# Reshaping a minibinder against FabG1

The starting design is a 64-residue minibinder that meets its target with two helices and a strand. The target is FabG1, a 3-oxoacyl-[acyl-carrier-protein] reductase from Burkholderiales, possibly just one domain of it.

Target sequence: MHCPEWRRGGSIVFVSSTASRRPGGRNPAYETSKAALSAVCRAVALEGQPAGIRANTVVLGLIDTPMGRAATQARPDRLAQPMPFGRQGTAEEVAAAIRFLLSDEASYINAVELPVDGGMSAGIVLRK

Starting binder: SLLEKLSEEVKNNEEIDEKDVNFVFFKKPSKKMREIIKEIIEELKKNKKDIGKKKKTYVFWQLI

Here is the predicted structure of the unmutated complex.
């Protein structure tokens, strides 16, 4: 028995963040971990294939916020932490990735995990 | 099924209801995450016309 609201196709985007550090593995939110979310995304994508439903995940890196911008302006040396491209990503950059995955332009993209992190998951080059 | 469970979560946990895009939170977002979410939603609203027609779309937030 199929859910009626899924019978016309659709696109689902899961959003995860690895920029938030978690001190230990005792967090009950472990089921929302990157690995668990990736498995859920794949399972949803497979279940939805007959109905033309896509499901993908966006994994956020370091994203700029108004609070962080104000703190940086007050103390410019707080940006000593190395970051890809020397900066955080923006909400506009994240929204663009989400909009693309939701759109028909991504019609053959399914069950993917898309880092929006400037390459942080691969590493950060230390130059100075 | 997983799709049925997700549909139930949308009904029970939806914070924002847009005609073509729904946002569902599995856990209460942190203050920093709420700021990010607000800006992303504003950007998505500016450019919704490219998301597609007649399709249900969902954006789910999950804390790690």
């Amino acid at each position: 028995m199929h859910c009626p609201e899924w019978r016309r196709g659709g696109s689902i985007v899961f959003v995860s963040s690895t920029a938030s550090r978690r001190p230990g593995g005792r967090n009950p939110a472990y089921e929302t971990s990157k690995a668990a979310l990736s498995a859920v995304c794949r399972a949803v994508a497979l279940e939805g294939q007959p109905a033309g439903i896509r499901a993908n995940t966006v994994v956020l890196g370091l994203i700029d916020t108004p609070m962080g911008r104000a703190a940086t302006q007050a103390r410019p040396d707080r940006l000593a932490q190395p970051m890809p491209f020397g900066r955080q990503g923006t909400a506009e950059e994240v929204a663009a990735a989400i909009r693309f995955l939701l759109s028909d332009e991504a019609s053959y993209i399914n069950a993917v995990e898309l880092p929006v992190d400037g390459g942080m998951s691969a590493g950060i080059v230390l130059r100075k | 099924s997983l799709l049925e469970k997700l549909s139930e979560e949308v009904k029970n946990n939806e914070e924002i209801d847009e005609k073509d895009v729904n946002f569902v939170f599995f856990k209460k977002p942190s203050k920093k995450m709420r700021e990010i979410i607000k800006e992303i939603i504003e950007e998505l609203k500016k450019n919704k016309k490219d998301i597609g027609k007649k399709k249900k779309t969902y954006v789910f937030w999950q804390l790690i």

The binder's first helix rests against target Trp6, Val44 and Glu47. Its second runs from target Thr65 and Met67 along the target helix spanning Ala91 to Arg99. A binder strand pairs backbone to backbone with target Ser11, Val13 and Val15. Residues below belong to the binder unless marked as the target's.

Every structure here is computed, and every binding outcome is inferred from those models without any measurement. Each step is compared with the current lead, the best design up to that point.

## Step 1: asparagine in place of Ile36, arginine in place of Glu43, alanine in place of Ile51

Ile36 touches target Ile63 and Thr65, Glu43 sits near the like-charged target Glu92, and Ile51 meets target Leu102. What comes of reversing that charge and changing both isoleucines?

Prediction: The trio is predicted to weaken binding, and no reliable pose emerges. Losing two nonpolar contacts may outweigh any attraction arginine offers. The starting design remains the lead.

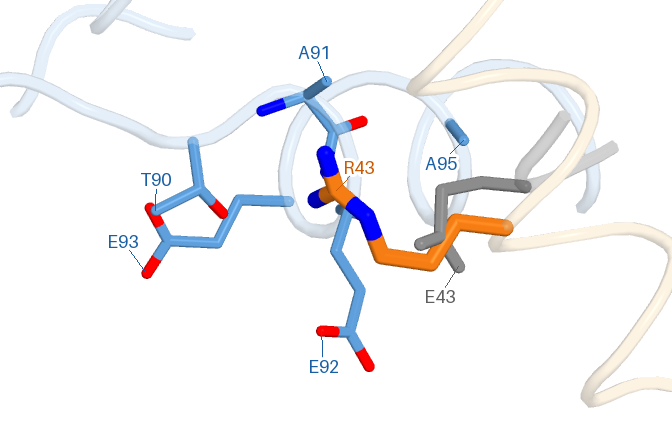
Arginine in place of Glu43, overlaid on the earlier pose near target Ala91, Glu92 and Ala95, with the old side chain gray, the new orange and the target blue. Throughout, dashed lines are the polar contacts of just the one model drawn; the text goes by what most predictions agree on, which may be fewer bonds.

## Step 2: isoleucine in place of Leu2, glycine in place of Asp50, aspartate in place of Ile64

Leu2 lies against target Ala43 and Val44, Asp50 grazes target Ser103, and Ile64 touches target Ser33. How does the design respond?

Prediction: Predicted affinity is higher, and all three replacements carry forward. Ile2 keeps leucine's contacts and adds packing against target Glu47, while Gly50 and Asp64 only brush the target. Removing an acid near target Asp104 might also help, but no single change can be credited.

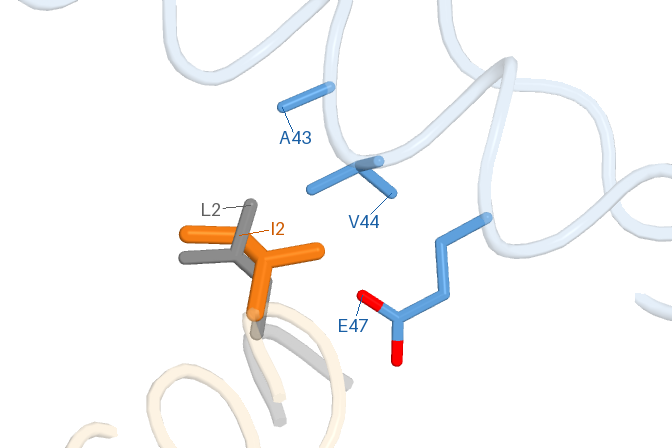
Isoleucine in place of Leu2, beside target Ala43, Val44 and Glu47.

## Step 3: glutamate in place of Leu3, aspartate in place of Gly50

Leu3 nestles against target Trp6, Glu47 and Ile53, while Gly50 skims target Ser103 and Asp104. What do two acids do here?

Prediction: They are predicted to diminish binding, leaving the pose uncertain, and are dropped. The starting design docked with Asp50, so suspicion falls on Glu3, a negative charge on a largely nonpolar patch beside target Glu47.

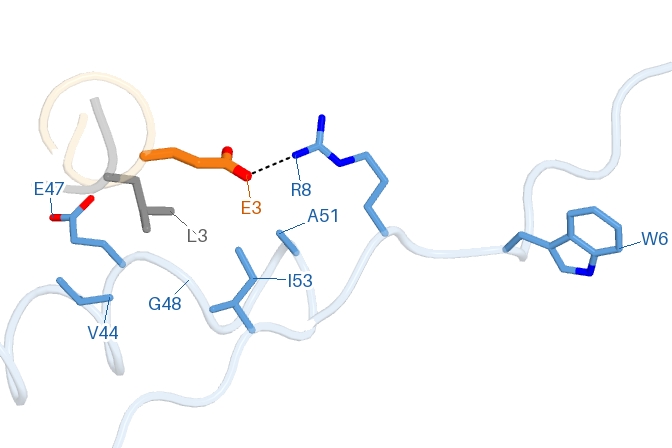
Glutamate in place of Leu3, near target Trp6, Glu47 and Ile53.

## Step 4: histidine in place of Glu39, aspartate in place of Leu63

Glu39 touches target Pro66, and Leu63 rests on target Val15 and Ser16. Does changing both matter?

Prediction: Predicted affinity is about the same, and the lead stands. His39 still meets target Pro66, while Asp63 has no lasting contact. Leucine's packing here appears dispensable.

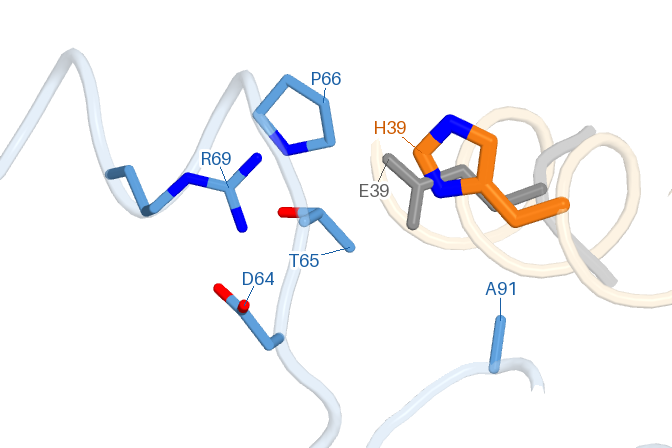
Histidine in place of Glu39, near target Pro66, Arg69 and Ala91.

## Step 5: asparagine in place of Ser1, serine in place of Phe60

Ser1 hydrogen-bonds to target Glu47. Phe60 covers target Ile12 and Phe14 from the paired strand. How do the polar replacements fare?

Prediction: They are predicted to weaken binding sharply, with no dependable pose, and are discarded. Serine could still pair through its backbone, but losing the ring probably uncovers a hydrophobic patch. Asn1 may contribute too.

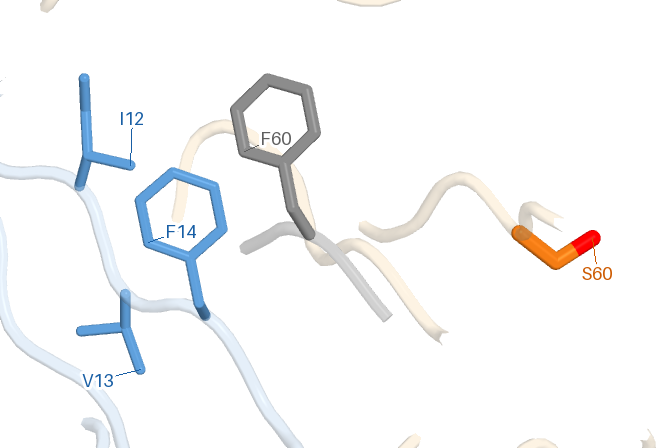
Serine in place of Phe60, overlaid on the earlier pose by target Ile12, Val13 and Phe14.

## Step 6: glutamine in place of Ser1, methionine in place of Phe26, proline in place of Leu44

Ser1 bonds to target Glu47, Phe26 touches target Phe14, and Leu44 sits against target Ala95, Ile98 and Arg99. What follows when all three change?

Prediction: Predicted affinity is far lower, the model finds no convincing placement, and none is kept. Proline is a likely cause, since it lacks the backbone hydrogen a helix needs and cannot match leucine's reach.

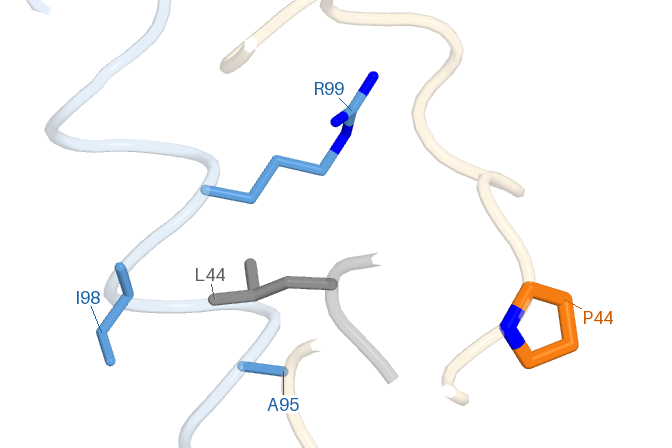
Proline in place of Leu44, overlaid on the earlier pose by target Ala95, Ile98 and Arg99.

## Step 7: tyrosine in place of Glu35, asparagine in place of Ile40

Glu35 hydrogen-bonds to the backbone of target Met67, and Ile40 contacts target Ala91, Val94 and Ala95. How does the second helix respond?

Prediction: The pair is predicted to diminish binding and is set aside. Tyr35 makes no stable contact, Asn40 meets target Arg99, and Ile36 moves from target Ile63 and Thr65 to target Ala91. The helix seems to slide once both anchors go.

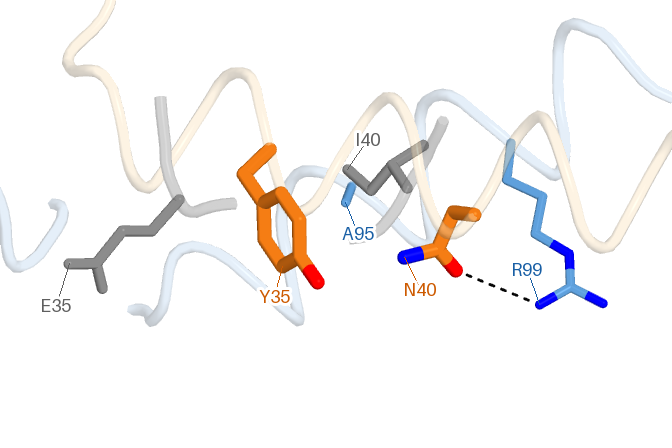
Asparagine in place of Ile40 and tyrosine in place of Glu35, with the old binder overlaid on the new pose near target Ala95 and Arg99.

## Step 8: tyrosine in place of Lys32, phenylalanine in place of Tyr58

Lys32 grazes target Thr65. Tyr58 leans on target Trp6 and pairs with target Ser11 and Val13. What do the new rings bring?

Prediction: Predicted affinity holds roughly level, so the lead is unchanged. Tyr32 hydrogen-bonds to the backbone of target Ile63. Phe58 adds target Ile12 but loses the bond to target Ser11. Tyr58's hydroxyl looks optional.

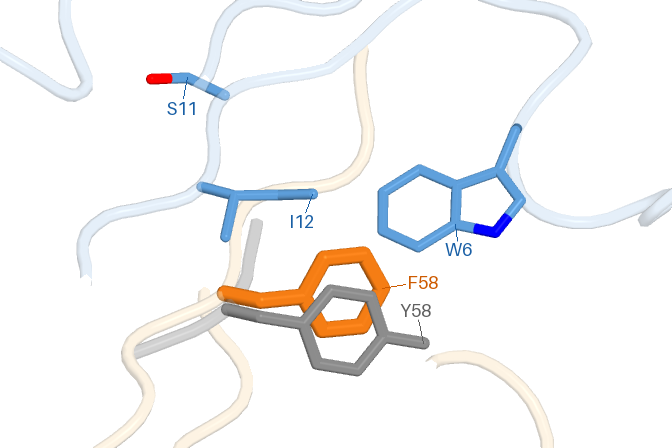
Phenylalanine in place of Tyr58, beside target Trp6, Ser11 and Ile12.

## Step 9: methionine in place of Glu35, asparagine in place of Lys49, aspartate in place of Thr57

Glu35 bonds to target Met67, Lys49's backbone bonds to target Arg99, and Thr57 touches target Leu102. Where does this combination land?

Prediction: It is predicted to weaken binding greatly, gives no trustworthy pose, and is dropped. Methionine cannot reproduce glutamate's hydrogen bond, and aspartate may bury a charge near target Leu102. Either could matter.

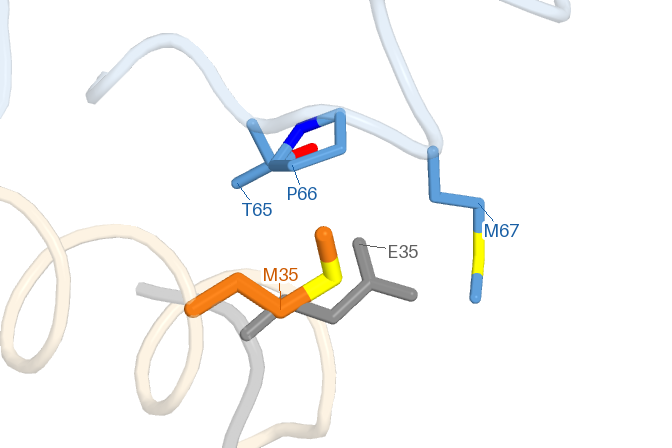
Methionine in place of Glu35, overlaid on the earlier pose by target Thr65, Pro66 and Met67.

## Step 10: glutamate in place of Ser7, phenylalanine in place of Trp61

Ser7 hydrogen-bonds to target Trp6, and Trp61 rests on target Val15. What do an added acid and a smaller ring do?

Prediction: Together they are predicted to boost binding, and this becomes the current lead. Glu7 touches target Cys3, despite the like-charged target Glu5 nearby. Phe61 keeps target Val15, Gln62 gains a hydrogen bond to target Ser33, and Leu63 reaches target Ser17 and Leu60. The smaller ring may let the strand's end settle closer.

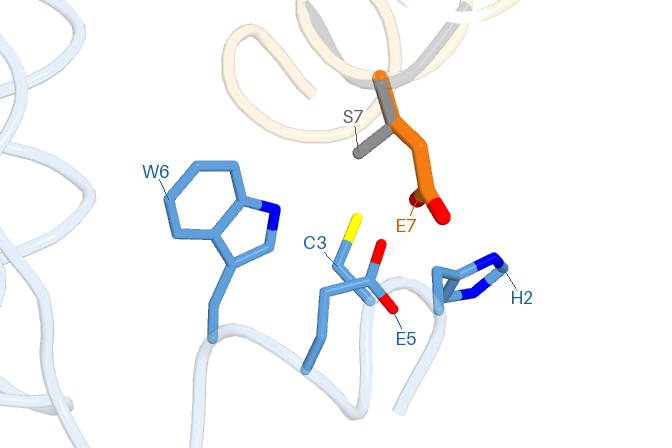
Glutamate in place of Ser7, near target Cys3, Glu5 and Trp6.

## Step 11: methionine in place of Glu43, glutamine in place of Ile51

Glu43 lies on target Ala91, Glu92 and Ala95, and Ile51 on target Arg99 and Leu102. What if the first turns nonpolar and the second polar?

Prediction: Predicted affinity is much lower, and neither is kept. Met43 removes the repulsion but loses target Ala91. Gln51 has no persistent contact, and Gly50's backbone bond to target Asp104 disappears. Ile51 may be what pins this loop down.

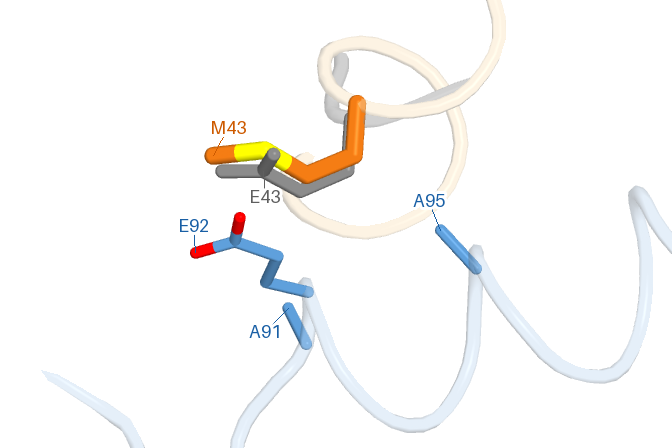
Methionine in place of Glu43, beside target Ala91, Glu92 and Ala95.

## Step 12: glutamine in place of Glu35, leucine in place of Ile40, histidine in place of Lys49

Glu35 touches target Pro66 and bonds to target Met67, Ile40 meets target Ala91 and Val94, and Lys49 skims target Arg99. How do these fairly conservative changes fare?

Prediction: They are predicted to diminish binding severely, so the lead stays. Leu40 keeps both contacts and His49 remains peripheral, but Gln35 loses the hydrogen bond and target Pro66. Gln62 and Leu63 also shed contacts. These losses only partly explain so large a drop.

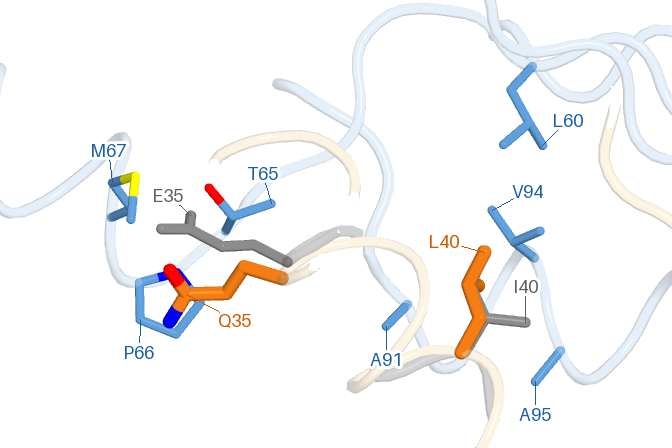
Leucine in place of Ile40 and glutamine in place of Glu35, near target Pro66, Met67, Ala91 and Val94.

## Step 13: methionine in place of Tyr58, alanine in place of Phe61

Tyr58 rests on target Trp6 and Phe61 on target Val15. What does the strand do without these rings?

Prediction: Predicted affinity is lower, and the pair is dropped. The strand slips by one residue: Thr57 takes over pairing with target Ser11 and Val13, while Met58 turns toward target Ile98 and Leu102. The rings probably help set the strand's alignment.

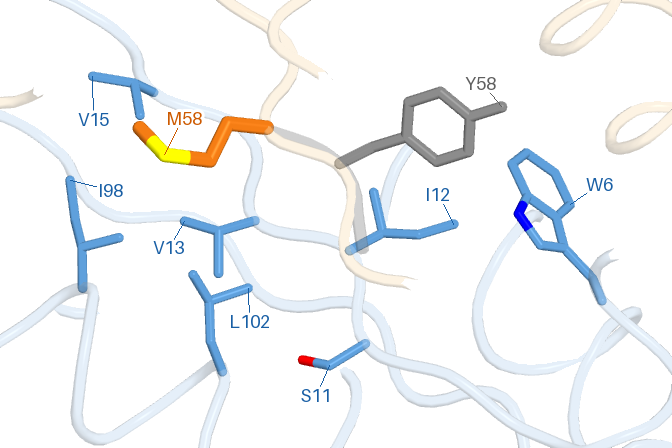
Methionine in place of Tyr58, with target Trp6, Val13, Ile98 and Leu102.

## Step 14: isoleucine in place of Glu43, asparagine in place of Thr57

Glu43 still sits on target Ala91 and Ala95 beside the acidic target Glu92, and Thr57 touches target Leu102. What does this pairing bring?

Prediction: It is predicted to strengthen binding greatly and becomes the current lead. Ile43 keeps all three contacts without the repulsion. Asn57 hydrogen-bonds to the backbone of target Ser11, and Lys56 gains a backbone bond to target Gly9. Both replacements plausibly help. Unlike step 11, this variant retains Ile51, and unlike step 9, it leaves position 57 uncharged.

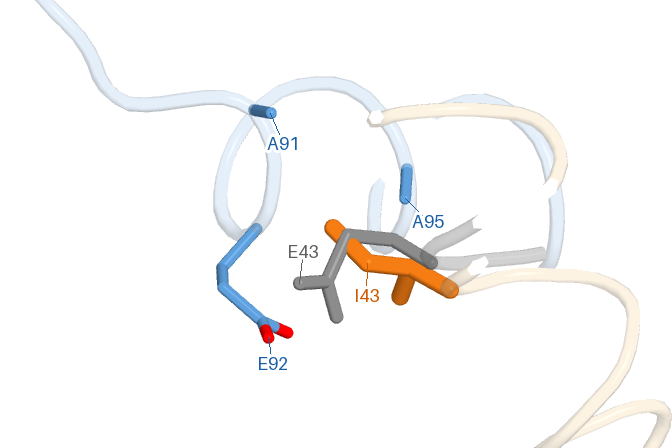
Isoleucine in place of Glu43, beside target Ala91, Glu92 and Ala95.

## Step 15: phenylalanine in place of Leu3, lysine in place of Glu4, glutamine in place of Asp64

Leu3 contacts target Met1, Trp6, Glu47 and Ile53. Glu4 and Asp64 graze target His2 and Tyr30, respectively. What do a ring and two fewer acids do?

Prediction: Predicted affinity is essentially unchanged, as is the lead. Phe3 trades target Met1 for target Val44 and Gly48. Lys4 and Gln64 scarcely engage, which may be why charge matters little there.

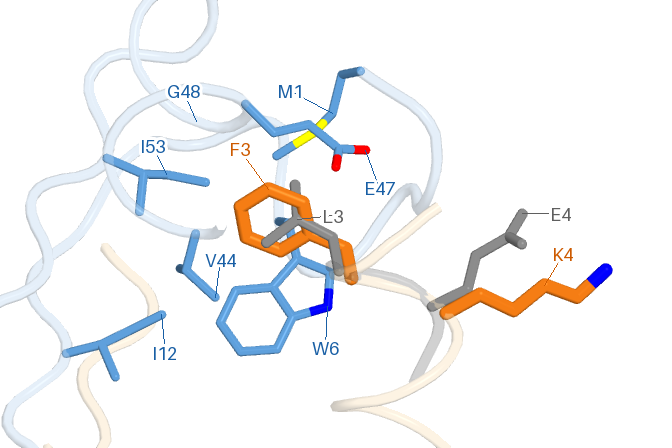
Phenylalanine in place of Leu3 and lysine in place of Glu4, near target Trp6, Val44 and Ile53.

## Step 16: phenylalanine in place of Leu3, glutamine in place of Asp64

Leu3 sits by target Trp6 and Ile53, and Asp64 brushes target Tyr30. How do these replacements fare with Glu4 retained?

Prediction: Predicted affinity stays comparable, and neither is adopted. Gln64 now rests on target Ser20 and Tyr30, and Glu7 bonds to target Trp6, but Ser1 loses its bond to target Glu47. The changes may cancel.

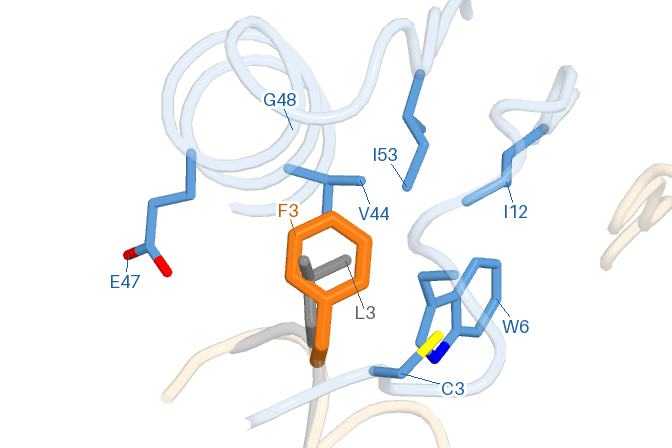
Phenylalanine in place of Leu3, among target Trp6, Glu47 and Gly48.

## Step 17: phenylalanine in place of Leu3, tryptophan in place of Tyr58

Leu3 and Tyr58 both touch target Trp6. What happens when both grow?

Prediction: The pair is predicted to leave binding about level, and the lead holds. Trp58 preserves the strand pairing and adds target Ile12, while Ser1's hydrogen bond and Val59's contact with target Ile98 vanish. Position 58 seems to accept various aromatic rings.

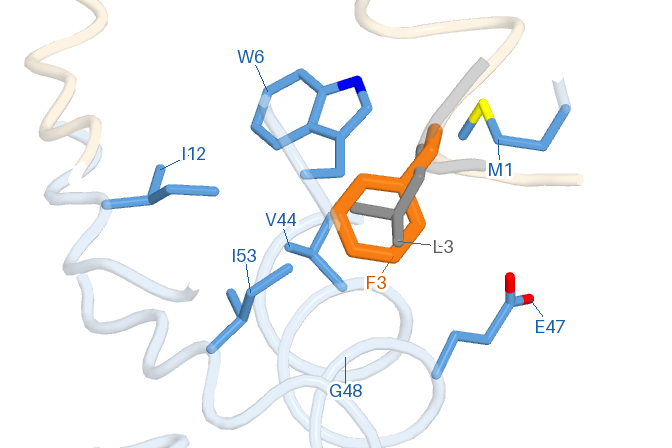
Phenylalanine in place of Leu3, near target Trp6, Ile12 and Ile53.

## Step 18: phenylalanine in place of Leu3, isoleucine in place of Gln62

Leu3 lies by target Trp6 and Ile53, while Gln62 pairs with target Val15 and touches target Leu37. What does more nonpolar surface do?

Prediction: Predicted affinity barely moves, and neither is kept. Ile62 adds target Phe14 and a backbone bond to target Ser17, but Phe26 loses target Phe14 and Leu63 loses target Val15. Packing appears merely redistributed.

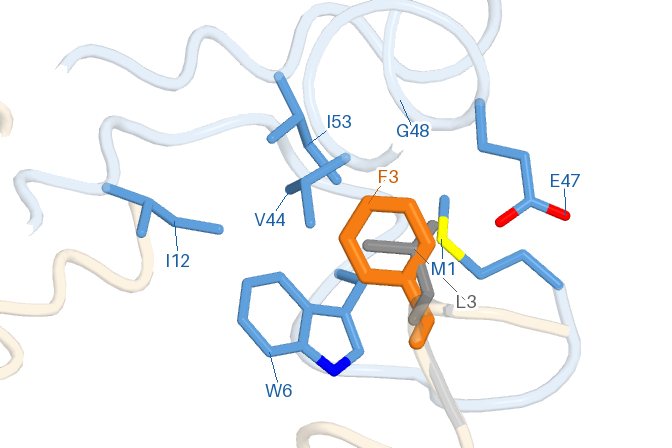
Phenylalanine in place of Leu3, among target Met1, Trp6 and Val44.

## The final design

The best design comes from step 14, with a confidently modelled interface and far higher predicted affinity than the start. It carries Ile2, Glu7, Ile43, Gly50, Asn57, Phe61 and Asp64.

Final binder: SILEKLEEEVKNNEEIDEKDVNFVFFKKPSKKMREIIKEIIEILKKNKKGIGKKKKNYVFFQLD

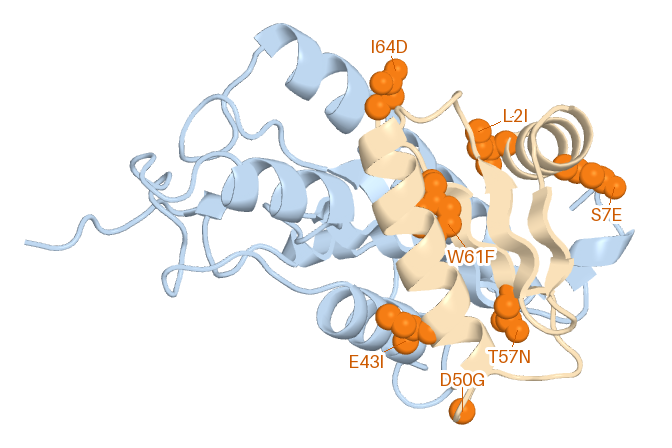
The final complex, with the target pale blue, the binder pale orange and side chains that differ from the start as orange spheres.

## What this target wants

Because replacements came in groups, these preferences are inferences. The predictions favor a strand paired with target Ser11 to Val15, carrying an aromatic ring at 58, phenylalanine at 60 and 61, and neutral asparagine at 57. On the first helix, they favor isoleucine at 2 and leucine or phenylalanine at 3, near target Trp6 and Val44.

On the second helix, they favor Glu35 bonding to the backbone of target Met67, followed by nonpolar Ile36, Ile40, Ile43 and Leu44. Ile51 then holds the loop against target Leu102. Positions 4, 32, 39 and 62 to 64 look tolerant.

The predictions argue against acids at 3 or 57, polar side chains at the nonpolar anchors, proline in the second helix, and stripping the strand of its rings.